Nanobody variants against a Halobacteriales acyl-CoA thioesterase

The target was a YbgC/FadM family acyl-CoA thioesterase from Halobacteriales, and the sequence used may represent one domain of the protein.

Target sequence: MHDLYENDVRFEETDAQGIVFYGNYVTYQDEAFTEYLDAIGFDYQSFEDRDWDVHVVNVELDYRGSAEFRDRLVNAVRISAISESSLTFEYECRRKADDELLAEGSVTHVAVDESGSPTRIPDEFRDAVVEFQDEPPEPV

Starting nanobody (VHH, 116 residues): QLQLVESGGGLVQAGGSMRLSCAASGSIIGVEMGWHRQAPGKQRELVAAIQDVIIMRTDSVKGRFTISRDNTKNTVYLQMNSLKVEDTAVYYCARNEFINRKKFYWGQGTQVTVSS

Predicted starting complex, target first:
Amino acid sequence: MHDLYENDVRFEETDAQGIVFYGNYVTYQDEAFTEYLDAIGFDYQSFEDRDWDVHVVNVELDYRGSAEFRDRLVNAVRISAISESSLTFEYECRRKADDELLAEGSVTHVAVDESGSPTRIPDEFRDAVVEFQDEPPEPV
Amino acid sequence: QLQLVESGGGLVQAGGSMRLSCAASGSIIGVEMGWHRQAPGKQRELVAAIQDVIIMRTDSVKGRFTISRDNTKNTVYLQMNSLKVEDTAVYYCARNEFINRKKFYWGQGTQVTVSS
């Protein structure tokens, strides 16, 4: 996994007990995936110029620990699977100070064409992922 | 006026299964629906929540509990398998308009008791 996004917990993201409300991890994982795409040369601007895009079709998050106001979080992503038209990434969120795992999950996207129909994930994207990651996704 | 009506609770033996239902008086499309639980002497905690394609759950129920919904019936379900005595609690249906804000509307709760 690559550590792609770091954030400081904001006061508005916490509950009355000073602990991050669990729904904010959905935003953190989305930011981390955005940074992944940037790192491999497929930023959102590139998607606007392409004849395909990715849409989220599943997000599953599991909470292991609690983060507090002003904790620094490290958000890591790897793409674990690429099929014909779908990709799945794994996500981890850890507190930087002690490396405690706070949340983890998986997110599945489907590649769609301009009509919104599923389409093949291009080889150039697959090649970029393989070049970027230490371990290739399944299946390759 | 928003109403959430839970059903399906009761007594079950450890290792057993149970399905909870929550019928909402309004549309559940685009909002977080979920289940939280409160065991005696403990704080209410998230069990599982769903908003559109997003599923959130506490790690202790991963692989055992499944949240799902039927948007045409405005109903959310919690399928509980491999039940343990420590799952004994009052289970509350919850509605939350903003996934990253803690602003819940609660049902009355349904008791789940897991006997050894």

The site on the target combined a strand running from Val56 to Tyr63 with a neighbouring loop and helix bearing Phe21, Tyr22, Gly23, Asn24, Val26 and Thr27. Its charged residues included Asp15, Glu60, Asp62 and Arg64. In the starting model, the binder's CDR2 paired with the strand through backbone hydrogen bonds, while CDR1, CDR3 and part of the framework gathered around target Phe21 and Tyr22. Numbering is sequential along each chain and follows no antibody scheme.

All structures and outcomes here were computed by structure prediction, and none was confirmed by experiment. Each design was made from, and compared with, the best sequence up to that point, called the reference.

The first design introduced Ile55Pro, Asn96Gly and Asn100Arg, and predicted binding was far weaker than for the starting nanobody. Binder Ile55 had made backbone hydrogen bonds with target Val59 and Leu61, binder Asn100 had bonded to target Asn24, and binder Asn96 had only grazed target Phe21. The variant could not be placed reliably. Proline lacks a backbone NH and probably disrupted the strand pairing, although its effect was not isolated.

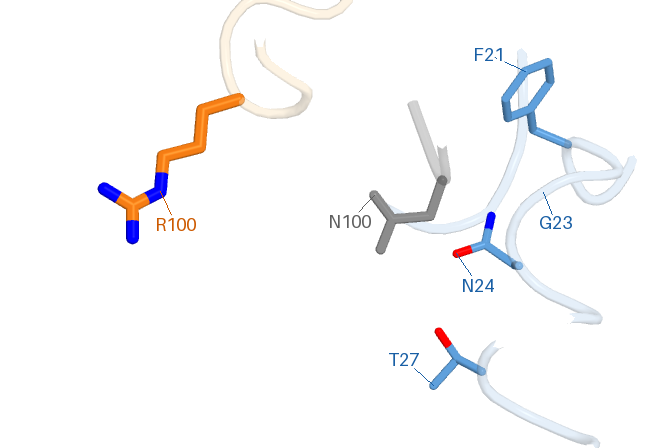
Asn100Arg, overlaid on the reference pose near target Phe21, Gly23, Asn24 and Thr27, with the old side chain in gray, the new one in orange and target residues in blue. In every panel, a dashed line is a polar contact in that particular model; the discussion ignores those that don't recur across predictions.

With Ala49Leu, Met56Val and Ile99Ser, predicted affinity decreased sharply. Binder Met56 had rested against target Tyr22 and Tyr63, with binder Ala49 just reaching the former, and binder Ile99 had brushed target Phe21, Gly23 and Val26. No dependable complex emerged. A short, branched valine may not reach as far as methionine, and a leucine in place of alanine may crowd the same aromatic patch.

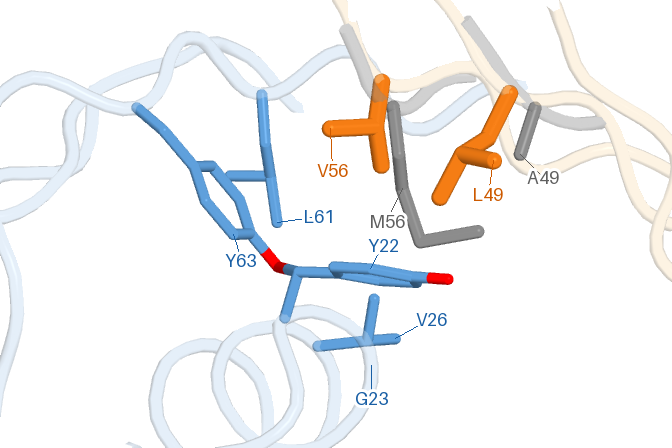
Met56Val and Ala49Leu with target Tyr22, Gly23, Val26, Leu61 and Tyr63.

Glu32Leu, tested alone in CDR1, improved predicted binding and was carried into the new reference. The glutamate had packed against target Tyr22 and hydrogen bonded to it, whereas the leucine touched target Phe21 and Tyr22 only lightly. Elsewhere, binder Ala49 settled against target Tyr22 and binder Met56 reached target Leu61, while binder Ile55 lost its packing with target Glu60. Removing a charge from beside the aromatic rings, where it would be costly to strip of water, may have been worth more than the hydrogen bond.

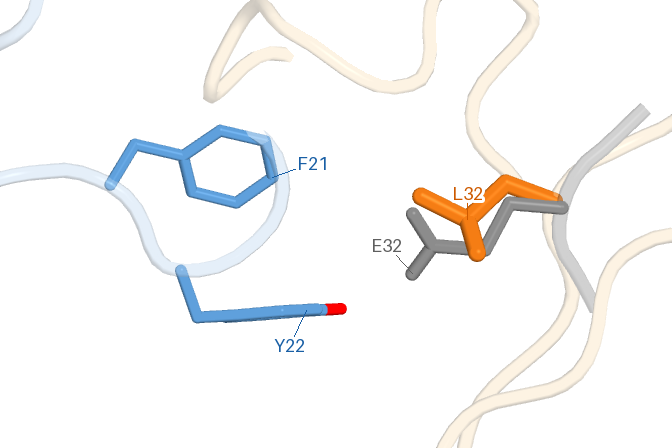
Glu32Leu beside target Phe21 and Tyr22.

Leu32Tyr with Arg57Tyr greatly reduced predicted binding. Binder Arg57 had formed salt bridges with target Glu60 and Asp62 while its backbone paired with target Leu61 and Tyr63. Tyrosine cannot supply that positive charge, and a ring at binder position 32 may also have been too bulky. The modelled placement was too uncertain to check either idea.

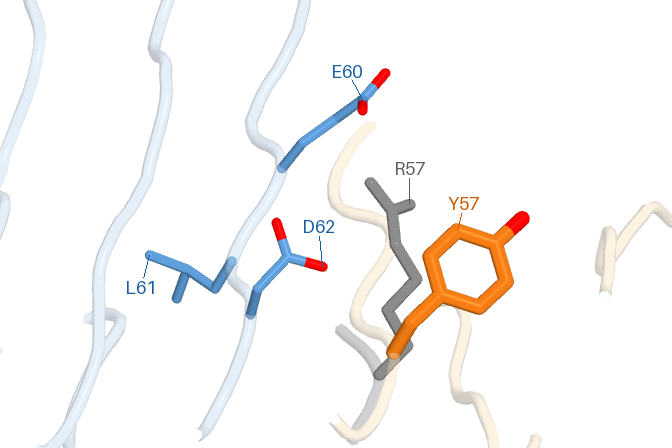
Arg57Tyr, overlaid on the reference pose, with target Glu60, Leu61 and Asp62.

Pairing Arg57Tyr with Lys102Leu made predicted binding much weaker. In the reference, binder Lys102 had formed a salt bridge with target Asp15 and lain against target Phe21. This design, which had no trustworthy pose, thus removed positive partners from separate acidic parts of the site, and either loss could have mattered.

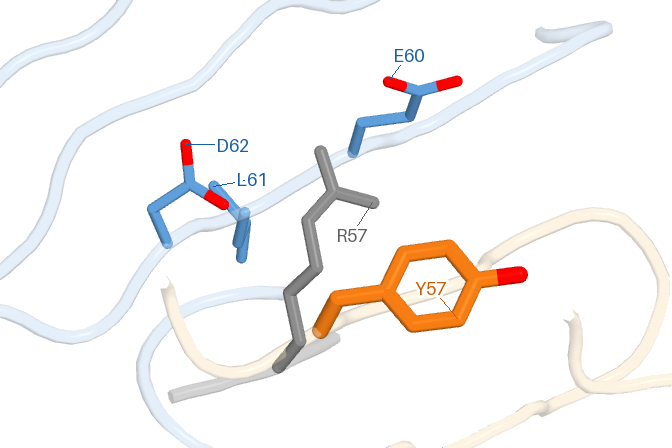
Arg57Tyr next to target Glu60, Leu61 and Asp62.

The CDR3 mutations Lys102Tyr and Phe104Trp brought a large decrease in predicted affinity. Binder Phe104 had sat against target Phe21 and Tyr22. Tryptophan is also aromatic but needs more room, and tyrosine could not replace the lysine's salt bridge to target Asp15. Both were plausible causes, but the variant's own contacts could not be established.

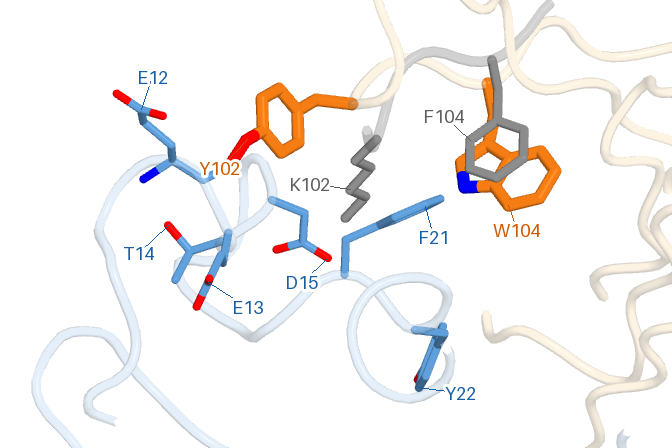
Lys102Tyr and Phe104Trp with target Glu12, Asp15, Phe21 and Tyr22.

When Arg57Tyr was combined with Phe104Glu, predicted binding was again greatly reduced. Besides giving up the arginine's salt bridges, the design put a carboxylate where a binder ring had met target Phe21 and Tyr22, probably a poor match for that surface. The prediction did not settle on a binding mode.

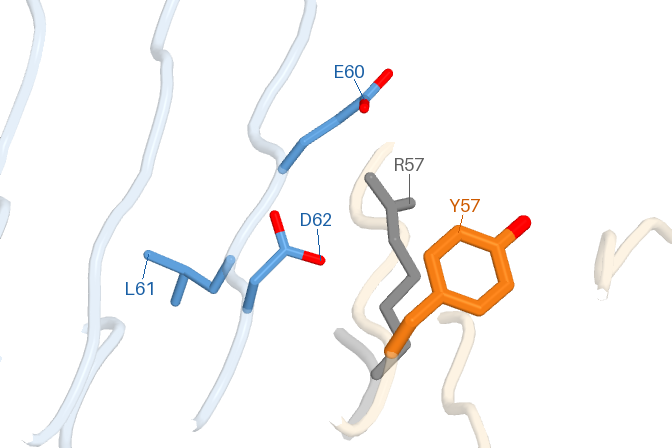
Arg57Tyr, superimposed on the reference pose beside target Glu60, Leu61 and Asp62.

A design carrying Ile54Thr, Ile99Leu and Arg101Gly had weaker predicted binding, though the drop was less severe than the preceding ones. Binder Ile54 and Ile99 had both packed against target Val26. The threonine kept only its contact with target Val59, and the leucine merely skimmed target Phe21 and Asn24. Binder position 101 stayed at the fringe of target Phe21. Lost cover over target Val26 may explain the result, despite added packing of binder Leu32 on target Phe21 and binder His36 on target Tyr22.

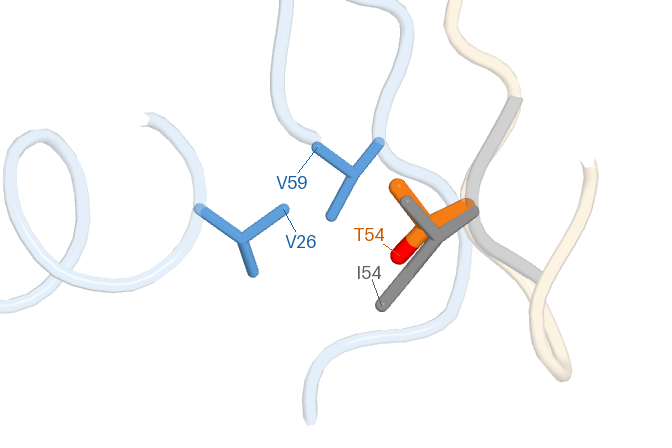
Ile54Thr with target Val26 and Val59.

Gln51Val, Val53Ile and Arg101Lys together increased predicted affinity, and all three entered the reference. Binder Ile53 kept the valine's backbone hydrogen bond with target Val59 and its packing against target Val57 and Asn58, and it also reached target Val56. Binder position 51 had no consistent target contact before or after, and position 101 still only grazed target Phe21. The added packing was the visible change, but the gain could not be assigned to any one mutation.

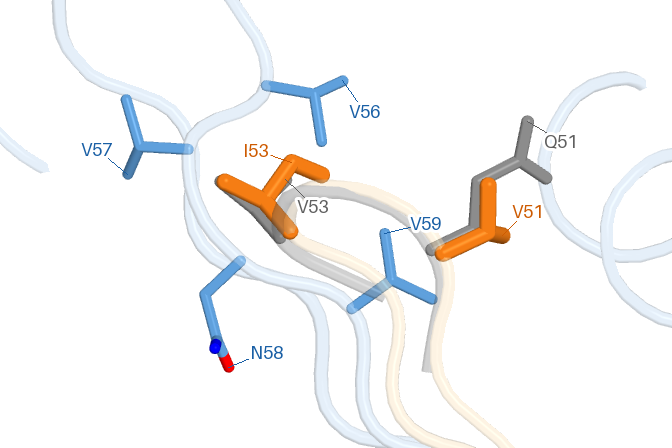
Val53Ile and Gln51Val with target Val56, Val57, Asn58 and Val59.

With Arg57His and Phe104Val, predicted binding fell far below that of the new reference. Histidine is shorter than arginine and mostly neutral, so it was unlikely to maintain the salt bridges to target Glu60 and Asp62. Valine offers much less surface than phenylalanine to target Phe21 and Tyr22. These remained inferences, as the variant had no reliable pose.

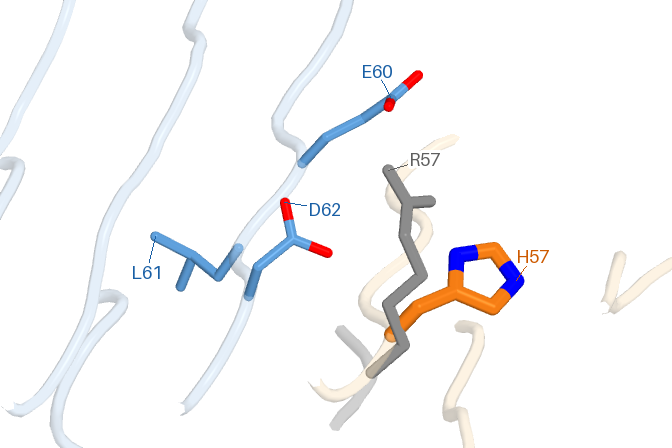
Arg57His, overlaid on the reference pose, with target Glu60, Leu61 and Asp62.

Leu32Asp, Ile54Val and Met56Thr decreased predicted affinity steeply. Binder Leu32 had by now been packing against target Tyr22, binder Ile54 against target Val26 and Val59, and binder Met56 against target Tyr22, Leu61 and Tyr63. The complex could not be modelled with confidence. Shortening side chains and adding polarity probably left this largely hydrophobic surface poorly matched.

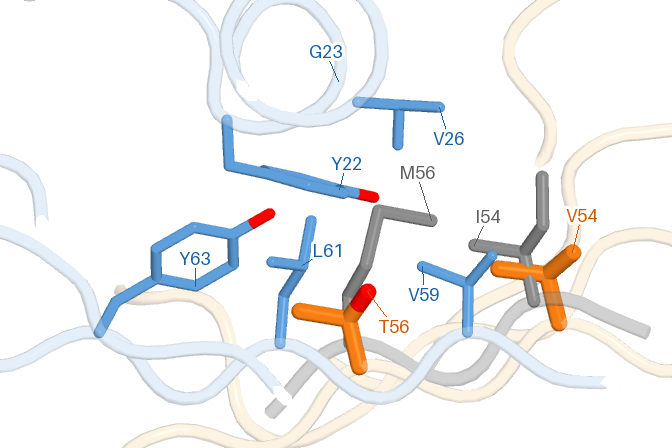
Met56Thr and Ile54Val, overlaid on the reference pose, with target Tyr22, Val26, Val59, Leu61 and Tyr63.

Ile54Thr with Arg57Tyr gave much weaker predicted binding. The original side chains had supplied packing on target Val26 and Val59 and salt bridges to target Glu60 and Asp62, and the variant's position on the target was uncertain. Every design that replaced binder Arg57 fared similarly, which suggested that the arginine mattered, although it was never changed alone.

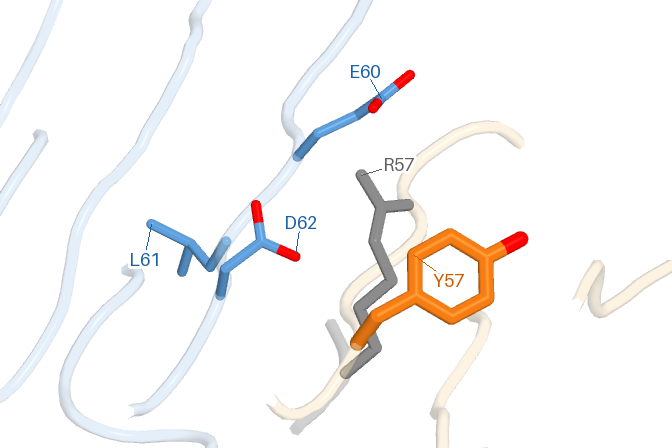
Arg57Tyr, placed on the reference pose near target Glu60, Leu61 and Asp62.

For Met56Trp with Lys102Met, predicted binding was heavily reduced. A rigid indole may not fit where the flexible methionine had lain among target Tyr22, Leu61 and Tyr63. At binder position 102, methionine could in principle preserve packing on target Phe21, but not the salt bridge to target Asp15. No credible pose was available to show what had changed.

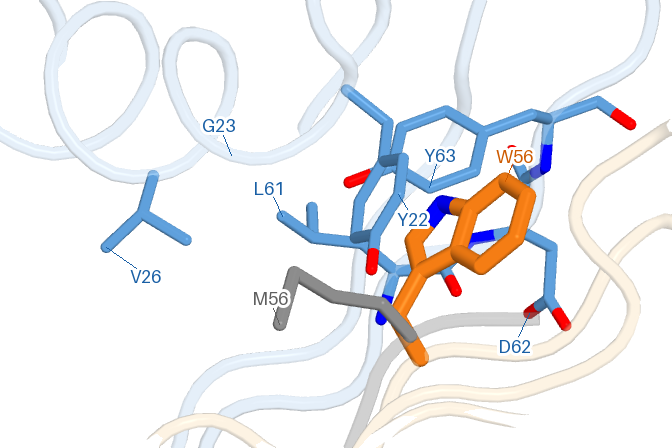
Met56Trp, overlaid on the reference pose, among target Tyr22, Val26, Leu61 and Tyr63.

Ile53Asn and Ile99Leu produced a large decrease in predicted affinity. Binder Asn53 kept the backbone pairing with target Val59 and the packing on target Val57, and it added a hydrogen bond to the latter's backbone. However, it no longer packed against target Val56 or Asn58. Binder residue 99 shifted from target Val26 to Gly23 and Asn24. The new contacts apparently did not make up for the lost ones.

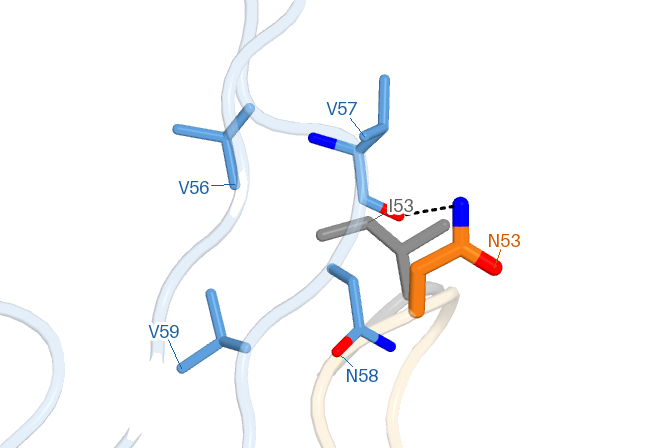
Ile53Asn alongside target Val56, Val57, Asn58 and Val59.

Ile53Ser on its own made predicted binding far weaker. The serine retained the backbone hydrogen bond with target Val59 and contact with target Val57, but lost target Val56 and Asn58. Binder Met56 also came away from target Leu61. This single mutation showed that the side chain at binder position 53 mattered even with its backbone pairing intact, probably because a branched hydrophobic group covers this end of the strand.

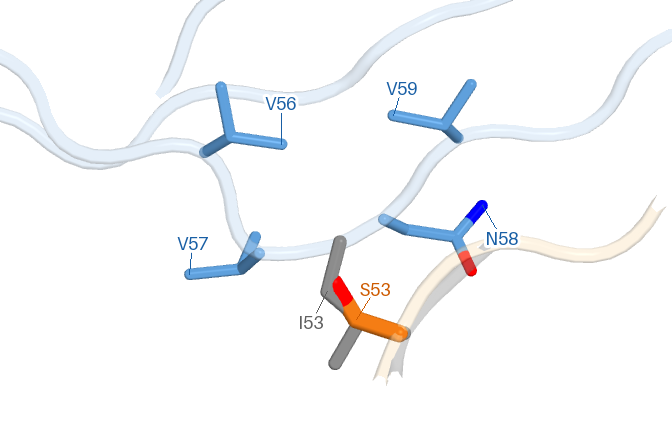
Ile53Ser with target Val56, Val57, Asn58 and Val59.

Combining Ile53Arg with Ile99Leu greatly reduced predicted binding. The arginine hydrogen bonded to the backbone of target Val56 and stayed paired with target Val59, but packed only against target Val57. Binder Leu99 made no lasting target contact. A long, charged side chain at binder position 53 thus lost the same packing as the small polar ones.

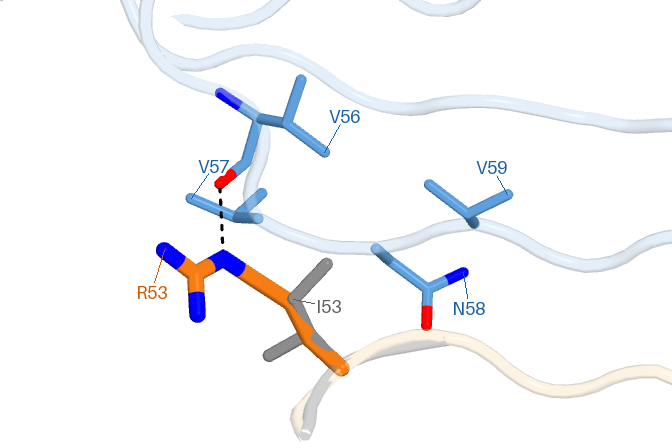
Ile53Arg beside target Val56, Val57, Asn58 and Val59.

With Ile53Val and Phe98Asp, predicted binding was far stronger, and the design became the reference. Binder Val53 kept all the isoleucine's contacts, including target Val56, so reaching that residue did not require the larger side chain. Binder Asp98, like the phenylalanine before it, only brushed target Phe21. Elsewhere, binder His36 gained a hydrogen bond to target Tyr22, binder Ile99 gained packing on target Gly23, and binder Asn100 gained a hydrogen bond to target Asn24. Contacts at the mutated positions did not explain the improvement. A resettling of CDR3 may have contributed, but neither mutation was tested alone.

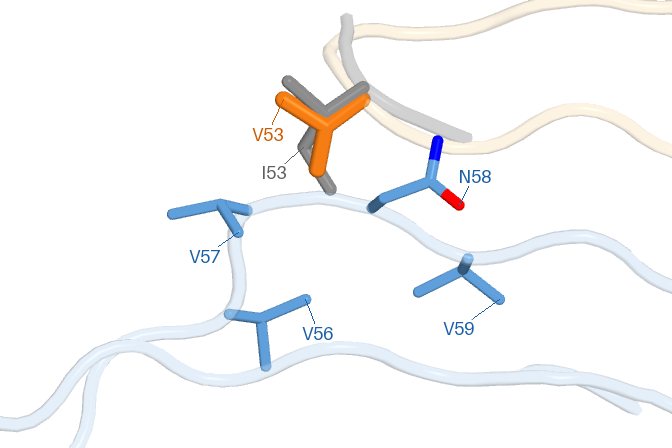
Ile53Val with target Val56, Val57, Asn58 and Val59.

That design was the best overall, with a confidently modelled interface and much stronger predicted binding than the starting nanobody. It differed from the start by Glu32Leu, Gln51Val, Phe98Asp and Arg101Lys, position 53 having returned to valine.

Final sequence: QLQLVESGGGLVQAGGSMRLSCAASGSIIGVLMGWHRQAPGKQRELVAAIVDVIIMRTDSVKGRFTISRDNTKNTVYLQMNSLKVEDTAVYYCARNEDINKKKFYWGQGTQVTVSS

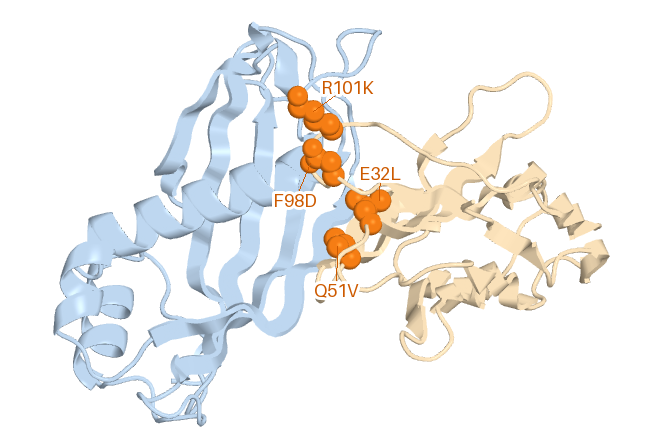
The whole final complex, with the target in pale blue, the binder in pale orange and side chains that differ from the start as orange spheres.

Overall, the predictions favored a binder that paired its backbone with the target's Val59 to Tyr63 stretch through binder positions 53, 55, 57 and 59, and covered the adjoining surface with hydrophobic side chains of suitable size. On the binder, that meant valine or isoleucine at 53, isoleucines at 54 and 99 over target Val26, methionine at 56 among target Tyr22, Leu61 and Tyr63, and phenylalanine at 104 against target Phe21 and Tyr22. Leucine was preferred to glutamate at binder position 32. Around this core, the best design matched binder Arg57 to target Glu60 and Asp62, binder Lys62 to target Asp62, binder Asp59 to target Arg64, and binder Lys102 to target Asp15. Binder His36 hydrogen bonded to target Tyr22, and binder Asn100 to target Asn24 and Thr27.

The predictions disfavored proline in the binder's pairing strand, polar residues at 53, acidic residues at 32 or 104, smaller or bulkier replacements at 56 and 104, loss of packing on target Val26, and removal of the positive charge at binder position 57 or 102. Only the preferences at binder positions 32 and 53 were supported by single mutations, and the rest were inferred from combined mutations and modelled contacts.